# Mutating an antibody Fv against an ArsR family regulator

The target is an ArsR family transcriptional regulator from Aeromonadales.

Target sequence: MNTLNIEEYTKIFSALGHPIRLNIACGLYRNGKCNVNTMSERLNISQALVSQHVKILKEAGIIEGKREGNIIWYSISSEKTKKLLSCVDLNLCNCK

Starting Fv, with heavy (HC) and light (LC) chains each numbered sequentially: VH: EVQLVESGAEVKKPGSSVKVSCKASGDSFSESAFSWVRQAPGQGLEWMGGIDLDLDTTNYAQKFQGRVTITADESTSTAYMELSSLRSEDTAVYYCARRVILWGSPSPSAPKNHVWGQGTTVTVSS VL: QSALTQPASVSGSLGQSVTISCTGSSSNDLSDWIVSWYQQHPGKAPNLMIYDTKRPSGVSNRFSGSKSGNTASLTISGLQAEDEADYYCSSGAILGKAVFGGGTKLTVL

This is the structural model for those sequences.
Amino acid sequence: MNTLNIEEYTKIFSALGHPIRLNIACGLYRNGKCNVNTMSERLNISQALVSQHVKILKEAGIIEGKREGNIIWYSISSEKTKKLLSCVDLNLCNCK
Amino acid sequence: EVQLVESGAEVKKPGSSVKVSCKASGDSFSESAFSWVRQAPGQGLEWMGGIDLDLDTTNYAQKFQGRVTITADESTSTAYMELSSLRSEDTAVYYCARRVILWGSPSPSAPKNHVWGQGTTVTVSS
Amino acid sequence: QSALTQPASVSGSLGQSVTISCTGSSSNDLSDWIVSWYQQHPGKAPNLMIYDTKRPSGVSNRFSGSKSGNTASLTISGLQAEDEADYYCSSGAILGKAVFGGGTKLTVL
Repeated sequence: MNTLNIEEYTKIFSALGHPIRLNIACGLYRNGKCNVNTMSERLNISQALVSQHVKILKEAGIIEGKREGNIIWYSISSEKTKKLLSCVDLNLCNCK
Repeated sequence: EVQLVESGAEVKKPGSSVKVSCKASGDSFSESAFSWVRQAPGQGLEWMGGIDLDLDTTNYAQKFQGRVTITADESTSTAYMELSSLRSEDTAVYYCARRVILWGSPSPSAPKNHVWGQGTTVTVSS
Repeated sequence: QSALTQPASVSGSLGQSVTISCTGSSSNDLSDWIVSWYQQHPGKAPNLMIYDTKRPSGVSNRFSGSKSGNTASLTISGLQAEDEADYYCSSGAILGKAVFGGGTKLTVL
């Protein structure tokens, strides 16, 4: 039996336990990479607040940024998170 | 050009329901977020709820929770708002509004993609 | 009882400037949310004038938006008769919701 890494999953659940961060993570999971400006418009949240939440997700190892020119593109880098998100909502799990 | 055309005016009795449609033209229906906003005579704008078709999420203002249902039909490019248990104070103009955001876009295009329908007058009287 | 507070009315003379304020609440601090401004003439649907601090194409450069802390402002310079209308601010809110201010009637003298 593989041992559950409770500390790692606790960190993931803690970071996803906010409506803004869960929306960002679900959007990245469903649609691929995104940047702060588009997240800001999508969620009607200031860019400063988006950046704060993106930092929390990044520090939890959930997302990573890649700079292309003047834009940082974020994507989900955690395979454990992708697996969790595939089951968060029946629509996500059913690939509607 | 994106346009929104709402269904026609309705006269309803108290206790009944109304379902207003909002047909979108143009591309990107599945990447749209729709909001429903009402305005009673002589009053201000009131957000009722919205649907994000990209994330498949729906949110309602607490005032309308339990009475409002917002849906969409991708095959007809139409969003819907149904309000049940109608009362006289539900007499208002009901607007749909749409925004389109391409998730992978390097910069947002929100200002030119924020459009409103013409409004649907719903009158609730006995 | 709007979550965003606007003055009920403002007035200004032709050619002058007017500023309309929009103040959030403790539960909806505007420093955290995008604020939009809409113009509504009688019998018409609202029209987006300002998104955050940006002006959509087709909107006169006489309209500008700003935000400082919990207060957003719409400034209309060079007032014209057709600017007489109702003006609404709106913002995002938690859980993907949105809110509107109570509206401000602008009278051009």

All structures and binding outcomes here are computer predictions, not measurements.

## HC R99D and HC S105Q

Q: Which way does predicted binding move with HC R99D and HC S105Q?

A: Sharply downward. In the starting design, HC R99 hydrogen-bonds to the backbone of target E41 and R42, while the HC S105 backbone bonds to target N35 and T38. The variant cannot be placed reliably. An acid probably suits backbone carbonyls and a nearby glutamate poorly, though either mutation could contribute. The starting design remains the reference.

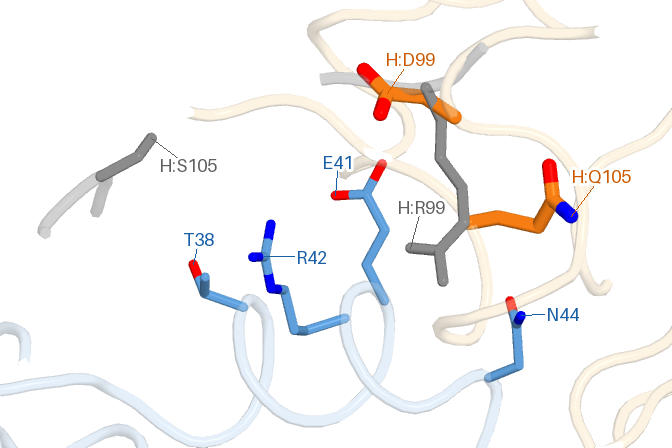
HC R99D and HC S105Q overlaid on the reference pose, with old side chains gray, new ones orange, and target T38, E41, R42 and N44 blue. Each close-up shows one of several predicted models, with close polar atoms joined by dashes; the description keeps to bonds found in a majority of the models.

## HC R99W and HC S109K

Q: Is modelled binding stronger or weaker with HC R99W and HC S109K?

A: Weaker. HC S109 only grazes target E41, whereas HC R99 supplies hydrogen bonds, so losing the flexible, positive arginine is the likelier cause. The variant's binding geometry is too uncertain to confirm this.

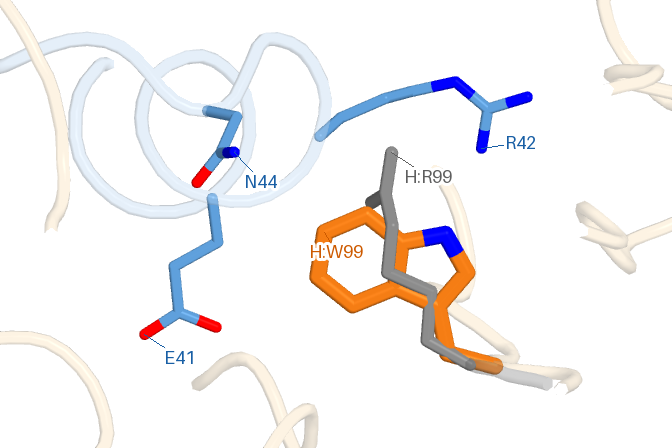
HC R99W beside target E41, R42 and N44.

## HC D54I

Q: What should HC D54I do to complex formation?

A: Complex formation is predicted to be favoured. The aspartate forms a salt bridge with target R42 and hydrogen bonds with target R30 and N31. Isoleucine instead rests against target N31 and R42, bonding to the former through its backbone, and the HC S32 backbone gains a bond to target R42. Nonpolar packing and backbone bonds apparently outweigh the lost charge pair. This variant becomes the reference.

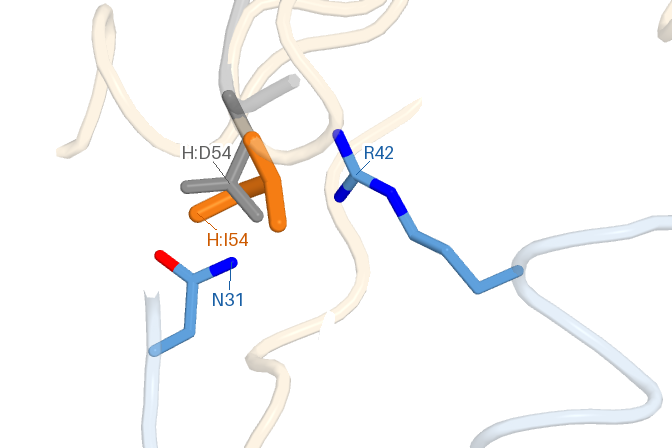
HC D54I beside target N31 and R42.

## HC S32T and HC R99Y

Q: Are HC S32T and HC R99Y harmful or helpful to the predicted complex?

A: Very harmful. In the reference, the HC S32 backbone bonds to target R42, and HC R99 to the backbone of target E41 and R42. No dependable pose emerges for the variant. Removing the positive charge at HC 99 is again a suspect, but threonine may share the blame.

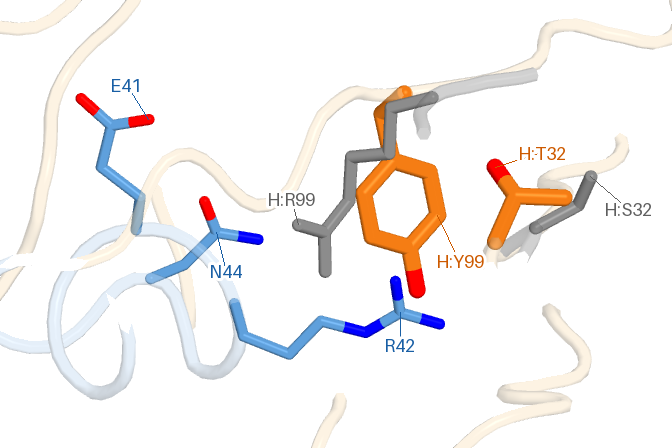
HC S32T and HC R99Y overlaid on the reference pose near target E41, R42 and N44.

## HC R99K and LC A98R

Q: How would binding shift if the binder took on HC R99K and LC A98R?

A: It is predicted to strengthen. Lysine keeps the bond to the target E41 backbone and trades the one to target R42 for one to target N44. LC R98 brushes that same asparagine, where alanine has no lasting contact, while LC K54 loses a salt bridge to target E41. Lysine plausibly fits because it remains a flexible, positive donor, although the two effects cannot be separated. Both mutations join the reference.

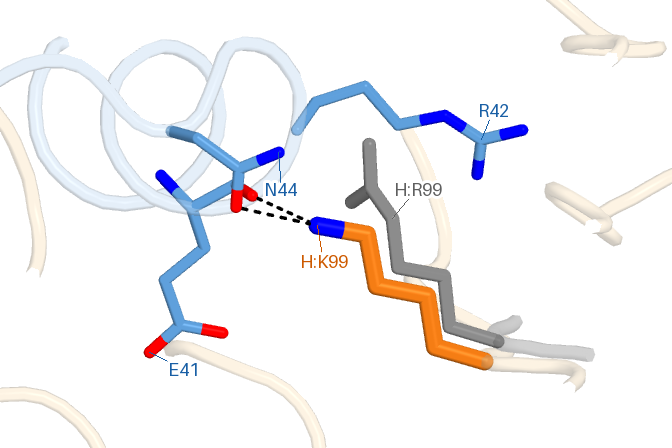
HC R99K with target E41, R42 and N44.

## HC W103I and LC Y51M

Q: Do HC W103I and LC Y51M enhance predicted affinity over the reference?

A: No, it is greatly diminished. HC W103 lies across target G27, L28, N31 and C34 and bonds to the backbone of target G32 and K33. Isoleucine, smaller and lacking the ring NH, keeps only target N31. LC Y51M reduces packing and a hydrogen bond at target E41 to a glancing contact. Both aromatics combine a broad surface with a donor, which new contacts elsewhere apparently cannot replace.

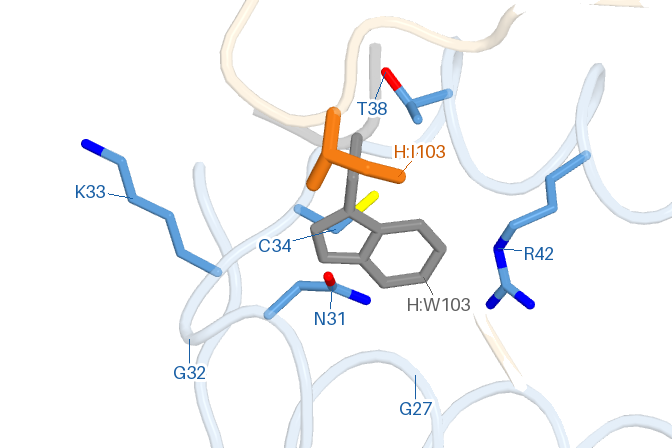
HC W103I among target residues including G27, N31, G32, K33 and C34.

## HC D52Y and HC P106Y

Q: In which direction do HC D52Y and HC P106Y take computed binding?

A: Steeply downward. The reference pairs HC D52 with target R42 in a salt bridge and sets HC P106 against target W73. The variant has no trustworthy pose, so lost charge, lost loop rigidity and added bulk all remain possible causes.

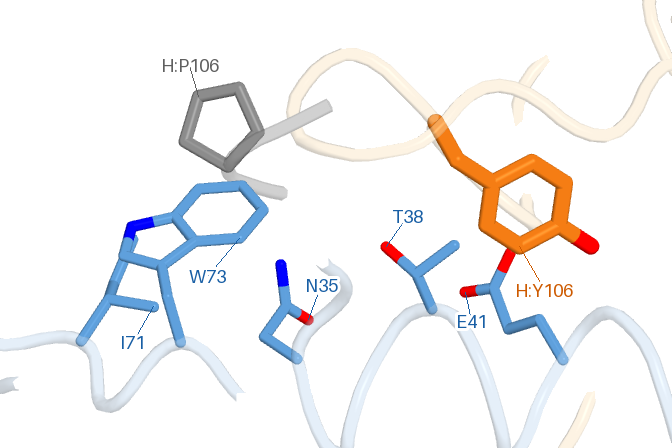
HC P106Y overlaid on the reference pose near target N35, T38, E41, I71 and W73.

## HC S105Q

Q: Stronger or weaker: how is HC S105Q alone expected to bind?

A: Weaker, in the prediction. Serine and glutamine make the same backbone hydrogen bonds to target N35 and T38, so the contacts leave the drop unexplained. A small side chain may simply suit this loop better.

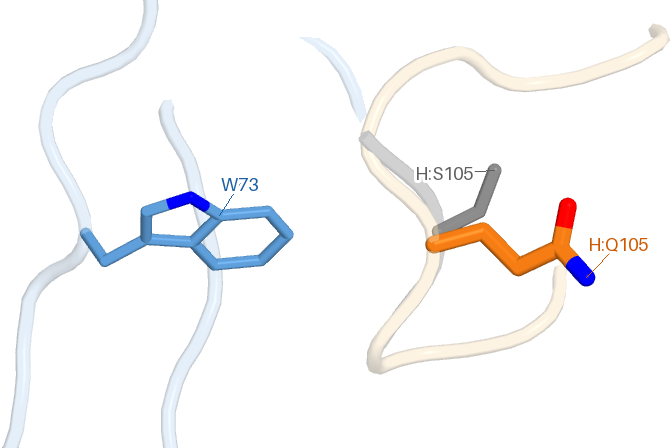
HC S105Q beside target W73.

## HC T58S and LC G92A

Q: What is the forecast for complex formation with HC T58S and LC G92A?

A: It is predicted to be disfavoured. HC 58 loses a faint contact with target C95, and LC 92 still only skims target N44. Nearby, LC I94 lets go of target P19 and I20, while LC L95 picks up target I20 and L43 and LC Y51 bonds to target N44. The cost may lie in this indirect rearrangement.

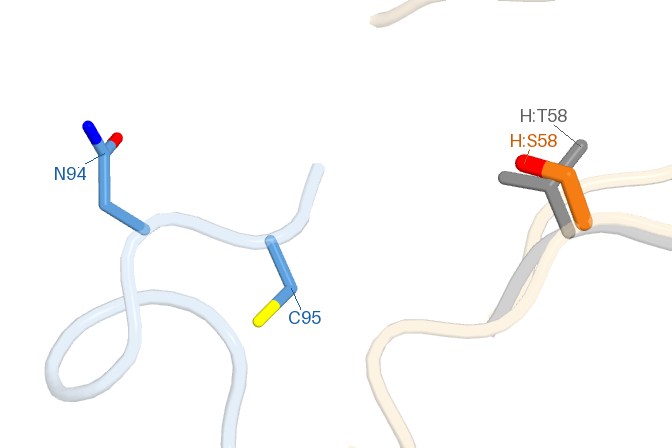
HC T58S near target N94 and C95.

## HC L53F and HC P108G

Q: Do HC L53F and HC P108G help or harm the modelled complex?

A: They harm it. Either residue at HC 53 hardly reaches target R42. HC P108 sits against target N37 and E41, however, and glycine retains little of that contact. Losing the proline ring probably sacrifices both packing and loop stiffness, though it is not tested alone.

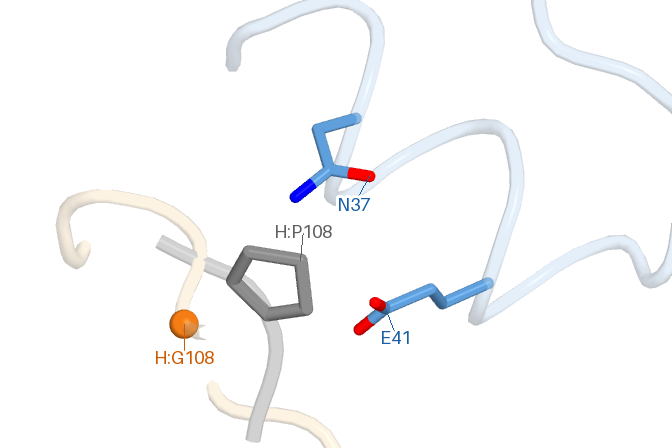
HC P108G beside target N37 and E41.

## HC I51L and HC D52F

Q: How would binding respond to HC I51L and HC D52F?

A: It is predicted to weaken greatly. HC I51 has no persistent target contact, while HC D52 pairs with target R42. The variant's placement is unreliable, but a second large drop with an aromatic at HC 52 suggests that the small acid matters.

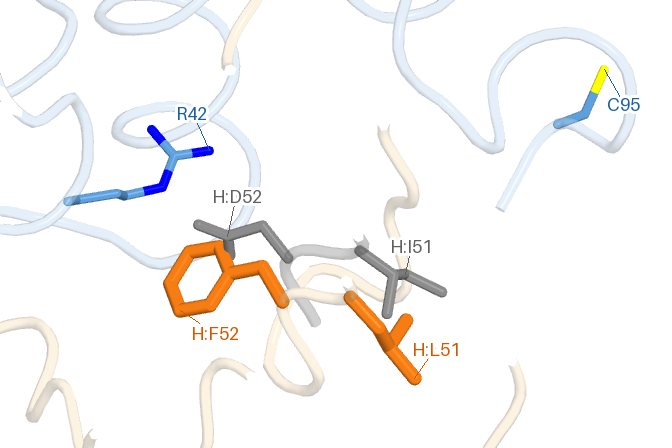
HC I51L and HC D52F with target R42 and C95.

## HC L55F

Q: Does HC L55F show higher computed affinity than the reference?

A: No, it is comparable. Leucine contacts target L43, and phenylalanine extends this to target G27 and R42. LC Y51 also gains a hydrogen bond to target N44, and LC K54 a salt bridge to target E41. The extra contacts bring no clear benefit, so leucine stays.

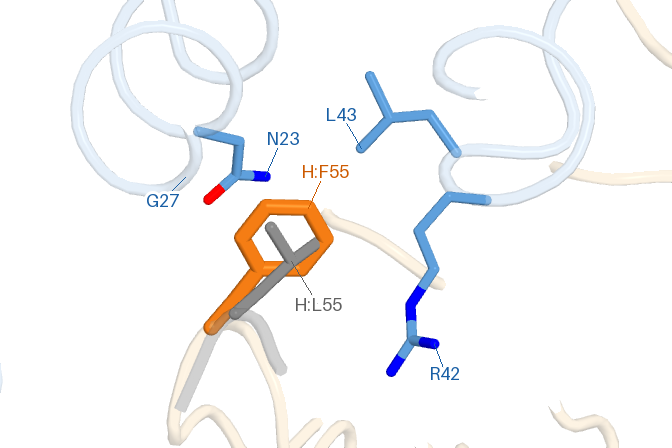
HC L55F among target N23, G27, R42 and L43.

## HC I54M and HC I101Q

Q: Does predicted binding go up or down with HC I54M and HC I101Q?

A: Neither, appreciably. Methionine preserves the packing against target N31 and R42 and adds a backbone bond to target R30. Glutamine keeps the backbone bond to target R42, with packing shifted from target E41 and R42 to T38 and E41. HC W103 gains contacts, but HC D56 loses a salt bridge to target R30. These changes may cancel, and the reference stands.

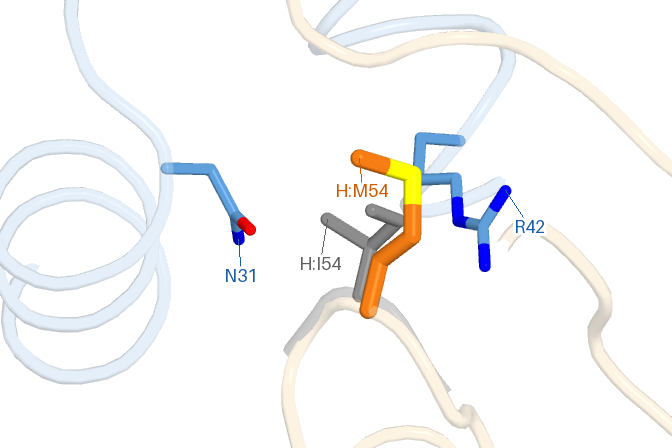
HC I54M beside target N31 and R42.

## HC I101F and LC W33Y

Q: Do HC I101F and LC W33Y make modelled binding stronger or weaker?

A: Much weaker. Yet HC 101 still meets target E41 and R42, and LC 33 still meets target I45. LC I94 loses its hold on target P19 and I20, hinting at a shifted fit, but the contacts do not readily explain so large a drop.

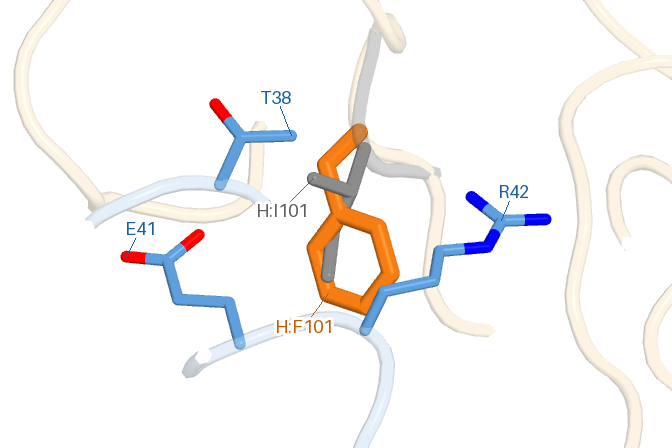
HC I101F with target T38, E41 and R42.

## HC I51L and LC L95Y

Q: How should HC I51L and LC L95Y affect complex formation?

A: It is predicted to be favoured. HC 51 remains without a stable target contact, tyrosine takes over leucine's packing against target P19, and the HC S109 backbone gains a bond to target E41. Aromatic rings often stack well on proline, which may explain the gain, although neither mutation is isolated. Both enter the reference.

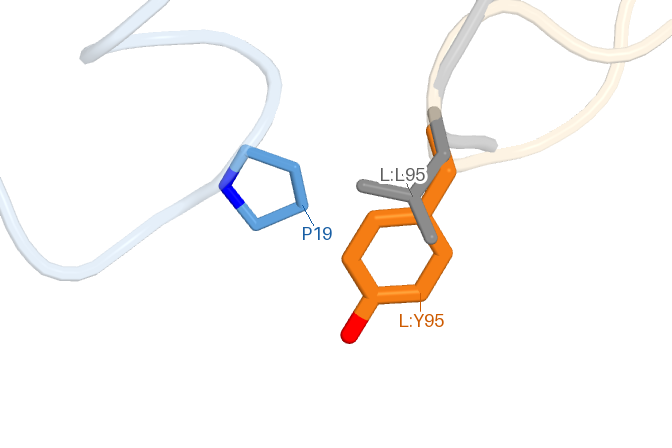
LC L95Y beside target P19.

## The resulting design

The best design carries HC I51L, D54I and R99K with LC L95Y and A98R, and is predicted to bind far better than the start.

Its sequence: VH: EVQLVESGAEVKKPGSSVKVSCKASGDSFSESAFSWVRQAPGQGLEWMGGLDLILDTTNYAQKFQGRVTITADESTSTAYMELSSLRSEDTAVYYCARKVILWGSPSPSAPKNHVWGQGTTVTVSS VL: QSALTQPASVSGSLGQSVTISCTGSSSNDLSDWIVSWYQQHPGKAPNLMIYDTKRPSGVSNRFSGSKSGNTASLTISGLQAEDEADYYCSSGAIYGKRVFGGGTKLTVL

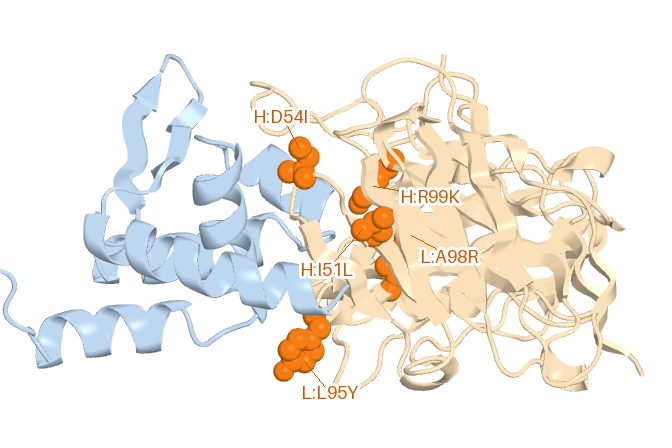
The whole final complex, with the target pale blue, the binder pale orange and the side chains that differ from the start as orange spheres.

## What this target wants from a binder

The predictions centre on target E41, R42 and N44. Around them, they favour an acid at HC 52, a nonpolar side chain such as isoleucine at HC 54, and a flexible, positive donor at HC 99. Charge pairing depends on position: both starting aspartates at HC 52 and 54 bridge to target R42, yet the latter is better replaced.

Along the rest of the third HC loop, the favoured design keeps isoleucine at 101, tryptophan at 103 for the patch spanning target G27 to C34, a small serine at 105, and prolines at 106 and 108. LC 31 to 34 hold target N44 to S46 through backbone bonds and packing, LC Y51 engages target E41, and LC I94 and Y95 offer nonpolar surface to target P19.

The predictions argue against acids or aromatics at HC 99, aromatics at HC 52, glutamine at HC 105, smaller residues at HC 103 or 108, and HC I101F combined with LC W33Y. Apart from HC S105Q, these warnings rest on paired mutations, so the blame at any one position is an inference.